# Side-chain substitutions at the interface of a minibinder and a bacterial regulator

## The starting interface

The starting design is an 85-residue helical minibinder that lies against a largely helical surface of its target, a bacterial winged helix-turn-helix transcriptional regulator.

Target sequence: MPSKLHKLKANAKARSPIVKAMAHPTRLLIMETLMNGERCVNDLTEMAGCDVTTLSKHLAVMKRSGLLACEKRGLNVYYQIACPCFAEFFRCIDLISKTHDTKLRCAC

Starting design: NNQDAADAAGGNSPEALLFAAFADVLMVALIDLYEEGRVSKDQFLETARAILRAIRSFKRRRGRSSVVDEAEEFIEAVYEHVRNS

Predicted complex (target, then binder):
């Protein structure tokens, strides 16, 4: 058992920069939004509160990494989570966040 | 290219590599909270089961990959250890 835990911790440490890069606030908002279904780029820019150029850069990175997929429908491009399995991880983050000390989040 | 060829032989698409990274990092965060007494055993087991469900769903939809198989092996072992303690 200790060897499996140590290997897991070593893998997580080695891979944490990739996860931290994806944990950008805008990208987390995109993920949360897409958990409720696909959205076109215009909807995402409105919800994210950033310009189309900035949003498109986030979407391109997320698509290139395999996190998102897109489909062109007429004049609109719709984005969705590439595999529902990633949505399960986002739900796990929510569960962990609820069990965390939330005092830091209430600093208004 | 040798790493690219090894990744392809193991079924390790960019998507699988990212998925395994999320699983590993999330599980370690959960373990740290549990060891610090900040989550209960029941909360730990529930969250770990959700992580394992996501892994198994990924494998069903995307097929076998060595990095995801390894993540599952290690996470499952930690889960079972806590469940039986």
């Amino acid at each position: 058992m200790p060897s499996k835990l140590h290997k897991l911790k070593a893998n997580a440490k080695a891979r944490s920069p990739i996860v931290k890069a994806m944990a950008h606030p805008t990208r987390l908002l995109i993920m949360e939004t897409l958990m409720n279904g696909e959205r076109c780029v215009n909807d995402l820019t409105e919800m994210a509160g950033c310009d189309v150029t900035t949003l498109s850069k986030h979407l391109a990175v997320m698509k290139r990494s395999g996190l998102l997929a897109c489909e062109k429908r007429g004049l609109n491009v719709y984005y969705q989570i590439a595999c529902p399995c990633f949505a399960e991880f986002f739900r796990c983050i929510d569960l962990i966040s609820k069990t965390h000390d939330t005092k830091l989040r209430c600093a208004c | 290219n040798n790493q690219d060829a090894a990744d392809a032989a193991g079924g390790n698409s960019p998507e699988a590599l990212l998925f395994a990274a999320f699983a590993d990092v999330l599980m370690v965060a959960l373990i740290d909270l549990y060891e610090e007494g900040r989550v209960s055993k029941d909360q730990f087991l529930e969250t770990a089961r959700a992580i394992l469900r996501a892994i198994r769903s990924f494998k069903r939809r995307r097929g076998r990959s060595s990095v995801v198989d390894e993540a599952e092996e290690f996470i499952e072992a930690v889960y079972e250890h806590v469940r039986n303690s």

Binder helix 2 forms the middle of the interface. Its L18, F19, F22 and L26 cover a hydrophobic patch that includes target V19, M22, F86 and F89, while its D24 forms a salt bridge with target R15. Binder helix 3 follows the target from A82 to L95, and helix 4 lies along the target's N-terminal region. All structures and binding outcomes described here are predicted, and none has been measured.

## Helix 2 and its flanking helices

Round 1 introduces D24E/A54L/R62W, which is predicted to weaken binding greatly. The variant cannot be placed reliably on the target, so no new contacts can be read. Leucine may crowd target E88 and F89, where binder A54 fits closely, but that substitution is not isolated.

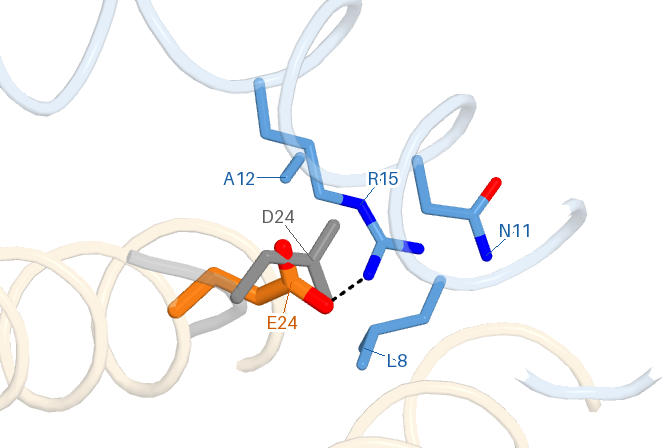
D24E near target L8, N11, A12 and R15, with the old side chain gray, the new one orange and target residues blue. Throughout, dashed lines are the polar contacts of just the one model drawn; only those that persist from model to model count as bonds in the text.

In round 2, E15Q/F19W/E46T comes out behind the starting design in the prediction. Tryptophan meets target C85, F86 and F89 as phenylalanine does, glutamine loses target F86, and binder position 46 makes no lasting contact in either form. Polar links to target K9 and H100 also disappear, perhaps because the larger ring shifts the binder.

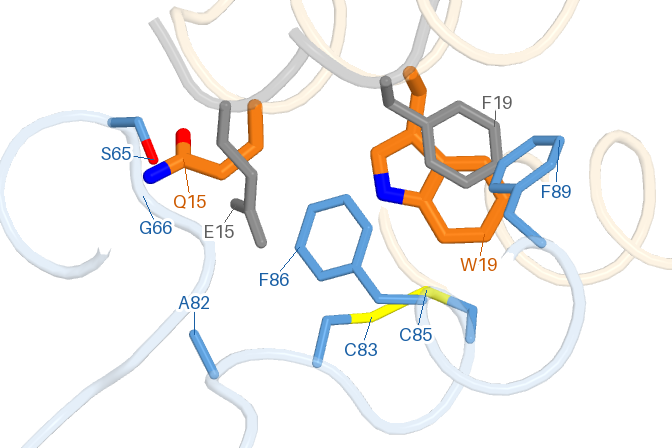
F19W and E15Q beside target G66, C85, F86 and F89.

Round 3 makes the single substitution F22A, and predicted binding weakens. Alanine still reaches target F89 but not target V19 or M22, which suggests that a methyl group leaves this hydrophobic space underfilled.

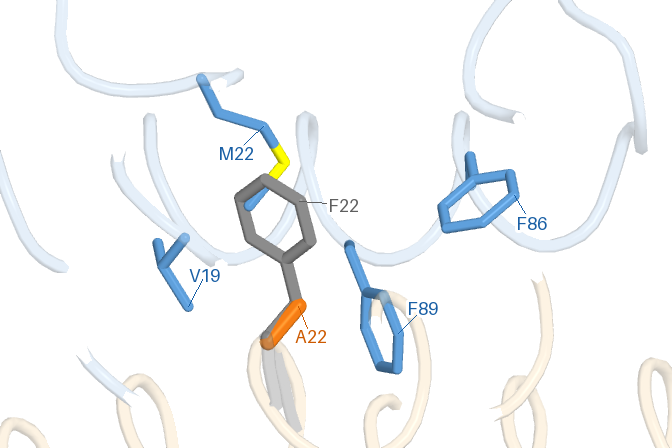
F22A among target V19, M22, F86 and F89.

D24E/A50R/F74Q, in round 4, is predicted to strengthen binding and becomes the current lead. Glutamate preserves the salt bridge to target R15. Where alanine only grazes target C92, arginine rests against it and pairs with target E88. Glutamine gives up the ring's contact with target K4, retains K7 and L8, and forms a hydrogen bond to N11. The new polar links plausibly outweigh those lost by binder E35 and E70, although no one substitution can be credited.

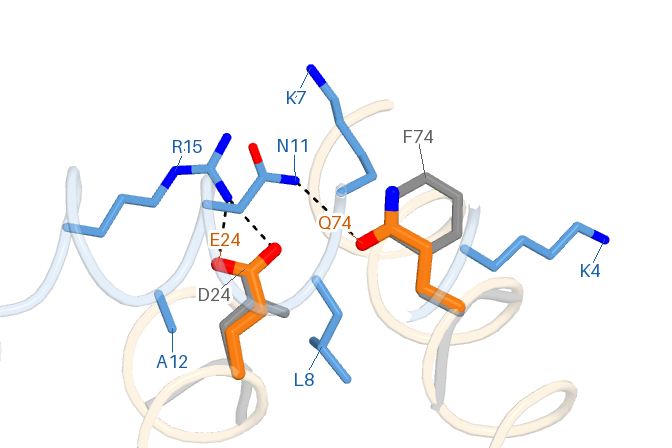
D24E and F74Q with target K4, K7, L8, N11, A12 and R15.

Round 5 applies E24Y/A54V/V78L, which falls far behind the current lead in the prediction. No dependable model of the complex results. Tyrosine cannot supply the charge that pairs with target R15, and valine adds bulk beside target F89; either could be responsible, as could the longer leucine facing target L5.

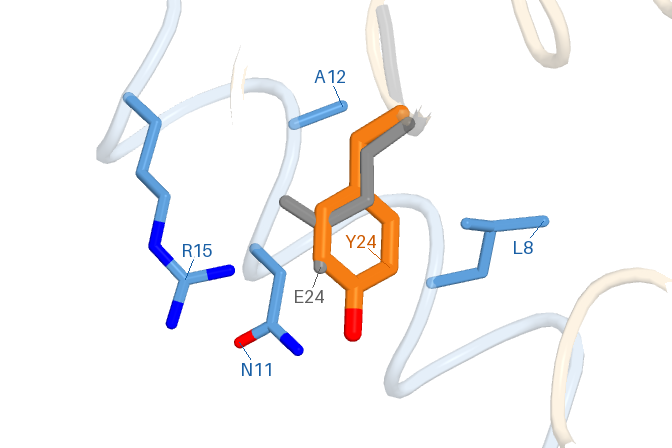
E24Y, superimposed on the earlier design's pose, near target L8, N11, A12 and R15.

## The start of helix 2 and the surroundings of target F86

Round 6 tests E15M alone and leaves predicted binding essentially unchanged. Methionine lies against target G66 and F86 just as glutamate does, so the negative charge appears dispensable. The substitution is not retained in this round.

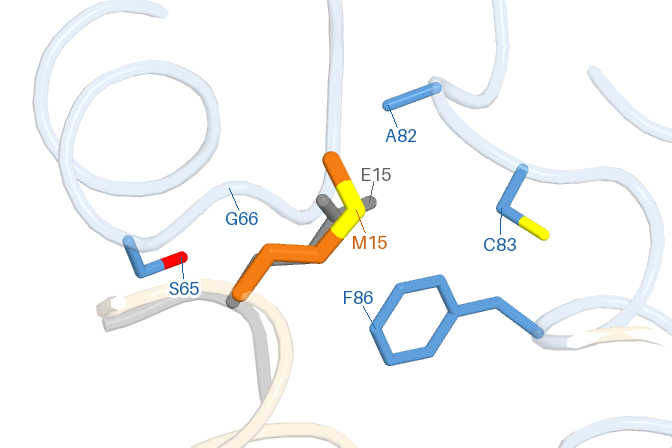
E15M beside target S65, G66 and F86.

With E15K/A21V/A77S in round 7, predicted binding weakens sharply. Lysine loses target F86 and only skims G66, while serine loosens the contact with target K4. Valine adds target I18 to its contact with R15, but binder E24 parts from target A12. This variant alone cannot show which change matters most.

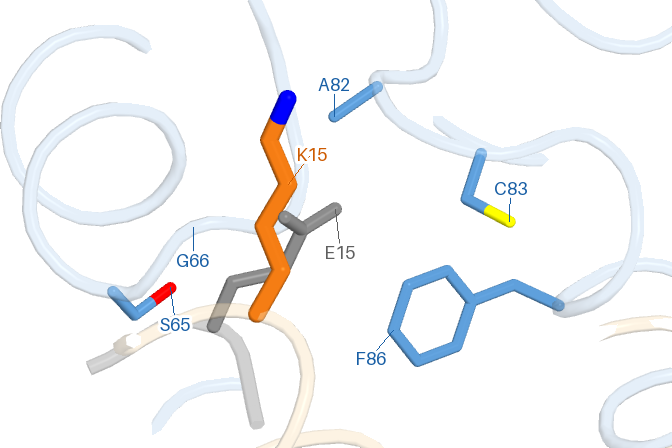
E15K beside target S65, G66 and F86.

Round 8 brings E15F/E35A/V67P, which comes out behind in the prediction. Phenylalanine keeps target G66 and F86 and adds C83, and the other substituted positions have only marginal contacts to lose. The contacts therefore do not explain the result, though proline may disturb binder helix 4.

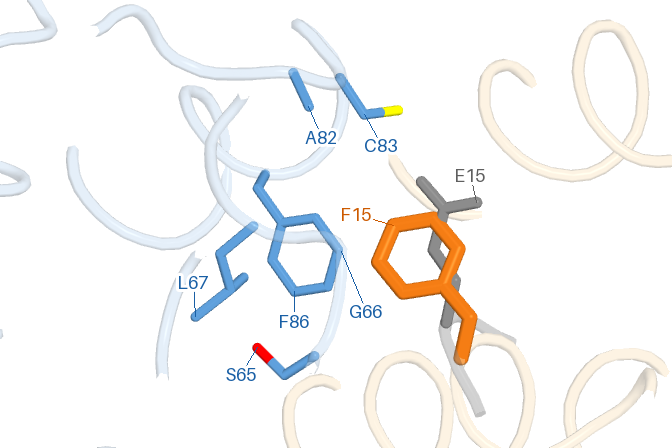
E15F with target G66, L67, C83 and F86.

In round 9, L18M/F22L/R62G is roughly level with the current lead in the prediction and is not carried forward. Methionine extends to target I18 and V19, leucine keeps target V19, M22 and F89 while exchanging F90 for F86, and glycine forfeits the hydrogen bond to the backbone of target A82. Gains and losses may cancel, or each may matter little.

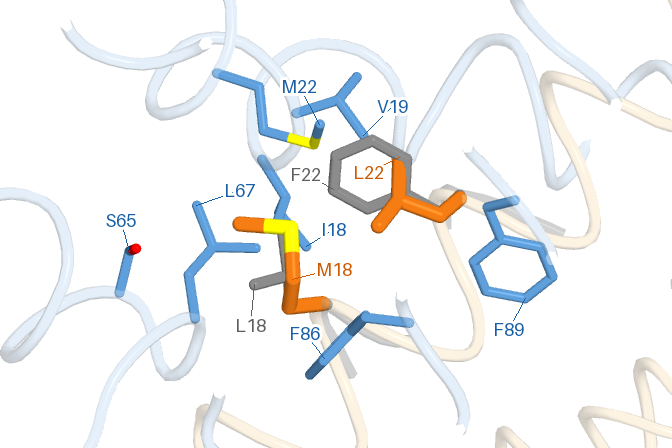
F22L and L18M among target I18, V19, M22, L67, F86 and F89.

Round 10 combines E15R/E24M/A54P and is predicted to weaken binding severely. The binder's placement is too uncertain to assign contacts. Possible causes include the loss of the acidic partner for target R15, a proline within binder helix 3, and a positive charge near target F86.

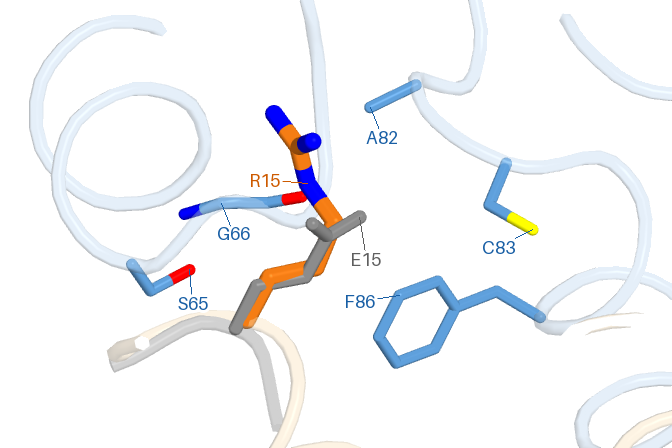
E15R, superimposed on the earlier design's pose, near target S65, G66 and F86.

## Positions facing target F89 and R15

F22G/A54Y/E73Q, in round 11, comes out far behind in the prediction. Glycine surrenders nearly all of the phenylalanine's hydrophobic contact, and glutamine loses the salt bridge to target K4. Tyrosine touches target C85 as well as E88 and F89, yet binder E15, L18 and A23 each lose contacts, as though helix 2 were displaced. Every variant that replaces binder A54 fares very poorly, although each carries other substitutions.

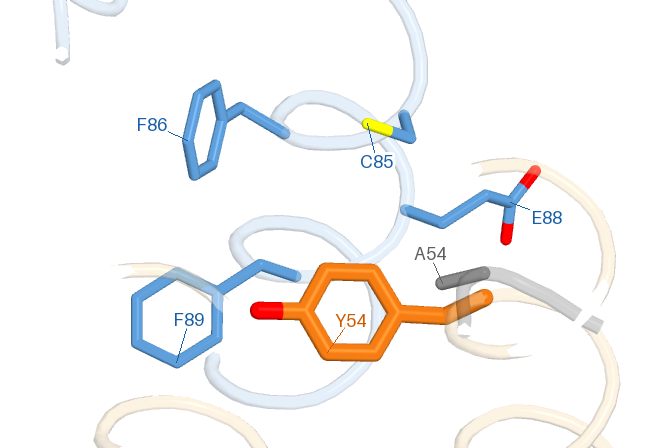
A54Y against target C85, F86, E88 and F89.

Round 12 isolates A21V, which is predicted to weaken binding greatly. Valine again keeps target R15 and gains I18, but binder E24 loses target A12 and binder Q74 loses its hydrogen bond to target N11. The branched side chain probably wedges the helices apart where alanine allows a close approach. This substitution could by itself account for round 7.

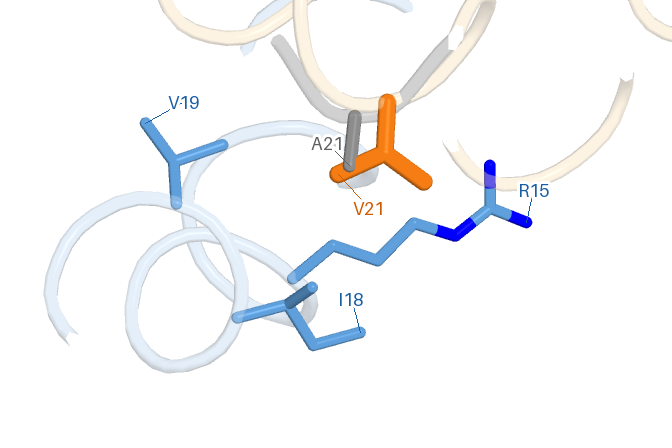
A21V beside target R15, I18 and V19.

In round 13, F19V comes out ahead in the prediction and becomes the current lead. Valine keeps target F86 and F89 and releases C85, which binder A54 now contacts. A smaller hydrophobic residue seems to let binder helix 3 settle against the target.

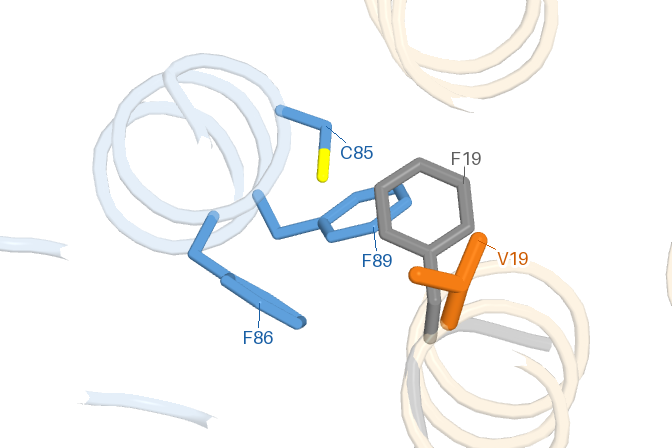
F19V against target C85, F86 and F89.

Round 14 adds E15M/F22M/F58Y; predicted binding strengthens, and all three substitutions pass into the current lead. Binder M15 reaches target F86 in addition to G66 and forms a backbone-to-backbone hydrogen bond with target S65, which binder P14 now also touches. Binder M22 contacts target F86 and F89, giving up the ring's reach to target V19, M22, F90 and I93. Tyrosine keeps the contacts with target C83 and C85. Better seating of the start of helix 2 may explain the gain, but E15M alone is neutral in round 6, so the credit belongs to the set.

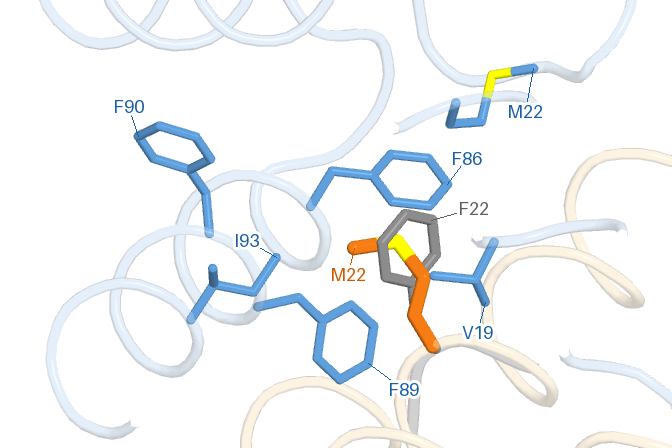
F22M among target V19, M22, F86, F89, F90 and I93.

V19Y, in round 15, drops far behind in the prediction. Tyrosine keeps target F86 and F89, adds C83 and C85, and forms a hydrogen bond to the backbone of F86. However, binder P14, M15 and A54 lose target S65, F86 and C85, respectively. As rounds 2 and 13 also suggest, a large ring here appears to make its contacts at the expense of the wider fit.

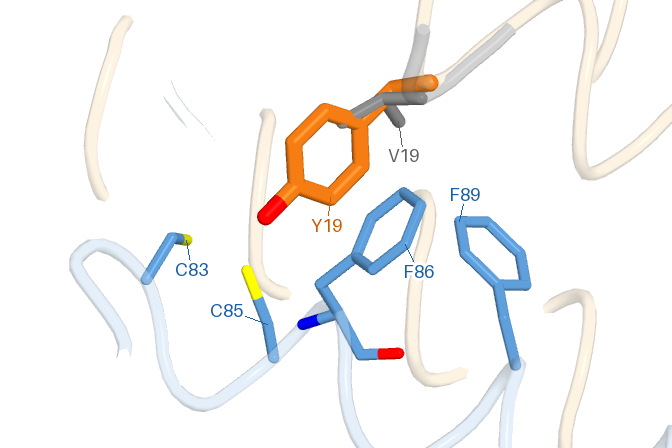
V19Y with target C83, C85, F86 and F89.

## The target's N-terminal helix

Round 16 introduces A20V/V28A/E70K, which is predicted to weaken binding by a wide margin and is not retained. Binder V28 covers target L8, K9 and A12, whereas alanine only brushes A12. Lysine brings a like charge close to target K7, and the salt bridge between binder E73 and target K4 disappears. New contacts from binder V20 to target R15 and from binder D32 to target K9 apparently cannot offset the lost packing and probable repulsion.

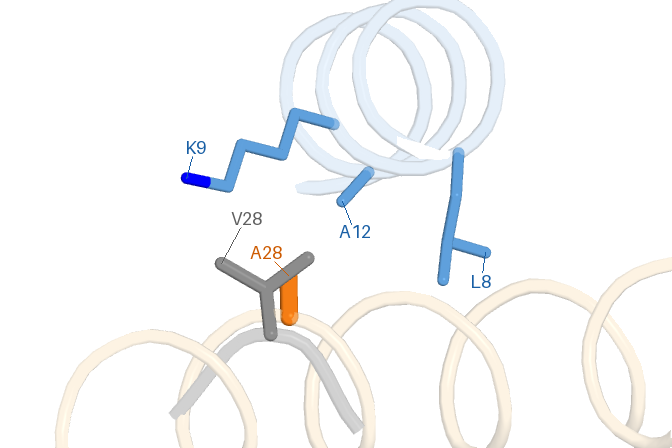
V28A facing target L8, K9 and A12.

## The interface as a whole

The best design is that of round 14, which carries E15M/F19V/F22M/D24E/A50R/F58Y/F74Q. It comes out far ahead of the starting design in the prediction, and its interface is modelled with confidence.

Final design: NNQDAADAAGGNSPMALLVAAMAEVLMVALIDLYEEGRVSKDQFLETARRILRAIRSYKRRRGRSSVVDEAEEQIEAVYEHVRNS

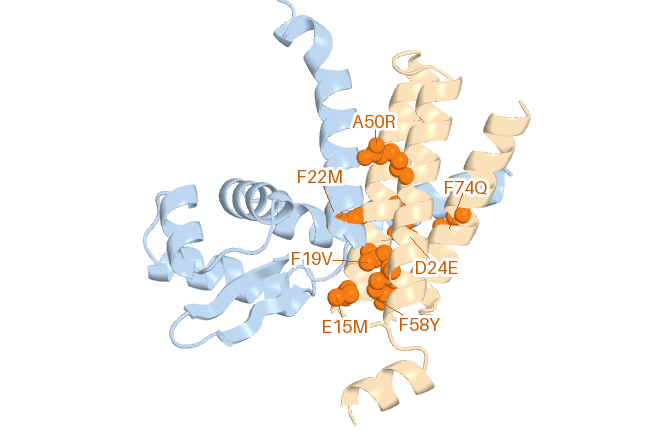
The final complex, with the target pale blue, the binder pale orange and side chains that differ from the start shown as orange spheres.

The predictions favor a binder whose helix 2 covers the patch around target F86 and F89 with medium-sized hydrophobic side chains, here M15, L18, V19, M22 and L26. The clearest evidence concerns binder position 19, where valine outperforms phenylalanine and tyrosine, and position 21, where alanine is much preferred to valine. Binder position 22 appears to need hydrophobic bulk but not necessarily a ring. Combined substitutions suggest, less directly, keeping alanine at binder position 54 and valine at 28.

Around this core, the predictions favor complementary polar residues: binder E24 opposite target R15, binder E73 opposite target K4, binder R50 opposite target E88, and binder Q74 opposite target N11. They argue against enlarging binder positions 19, 21 and 54 or truncating 22 and, more tentatively, against truncating 28, introducing proline into helices 3 and 4, or placing positive charge near target K7. An added contact is no guarantee of stronger predicted binding, particularly when neighboring residues lose theirs.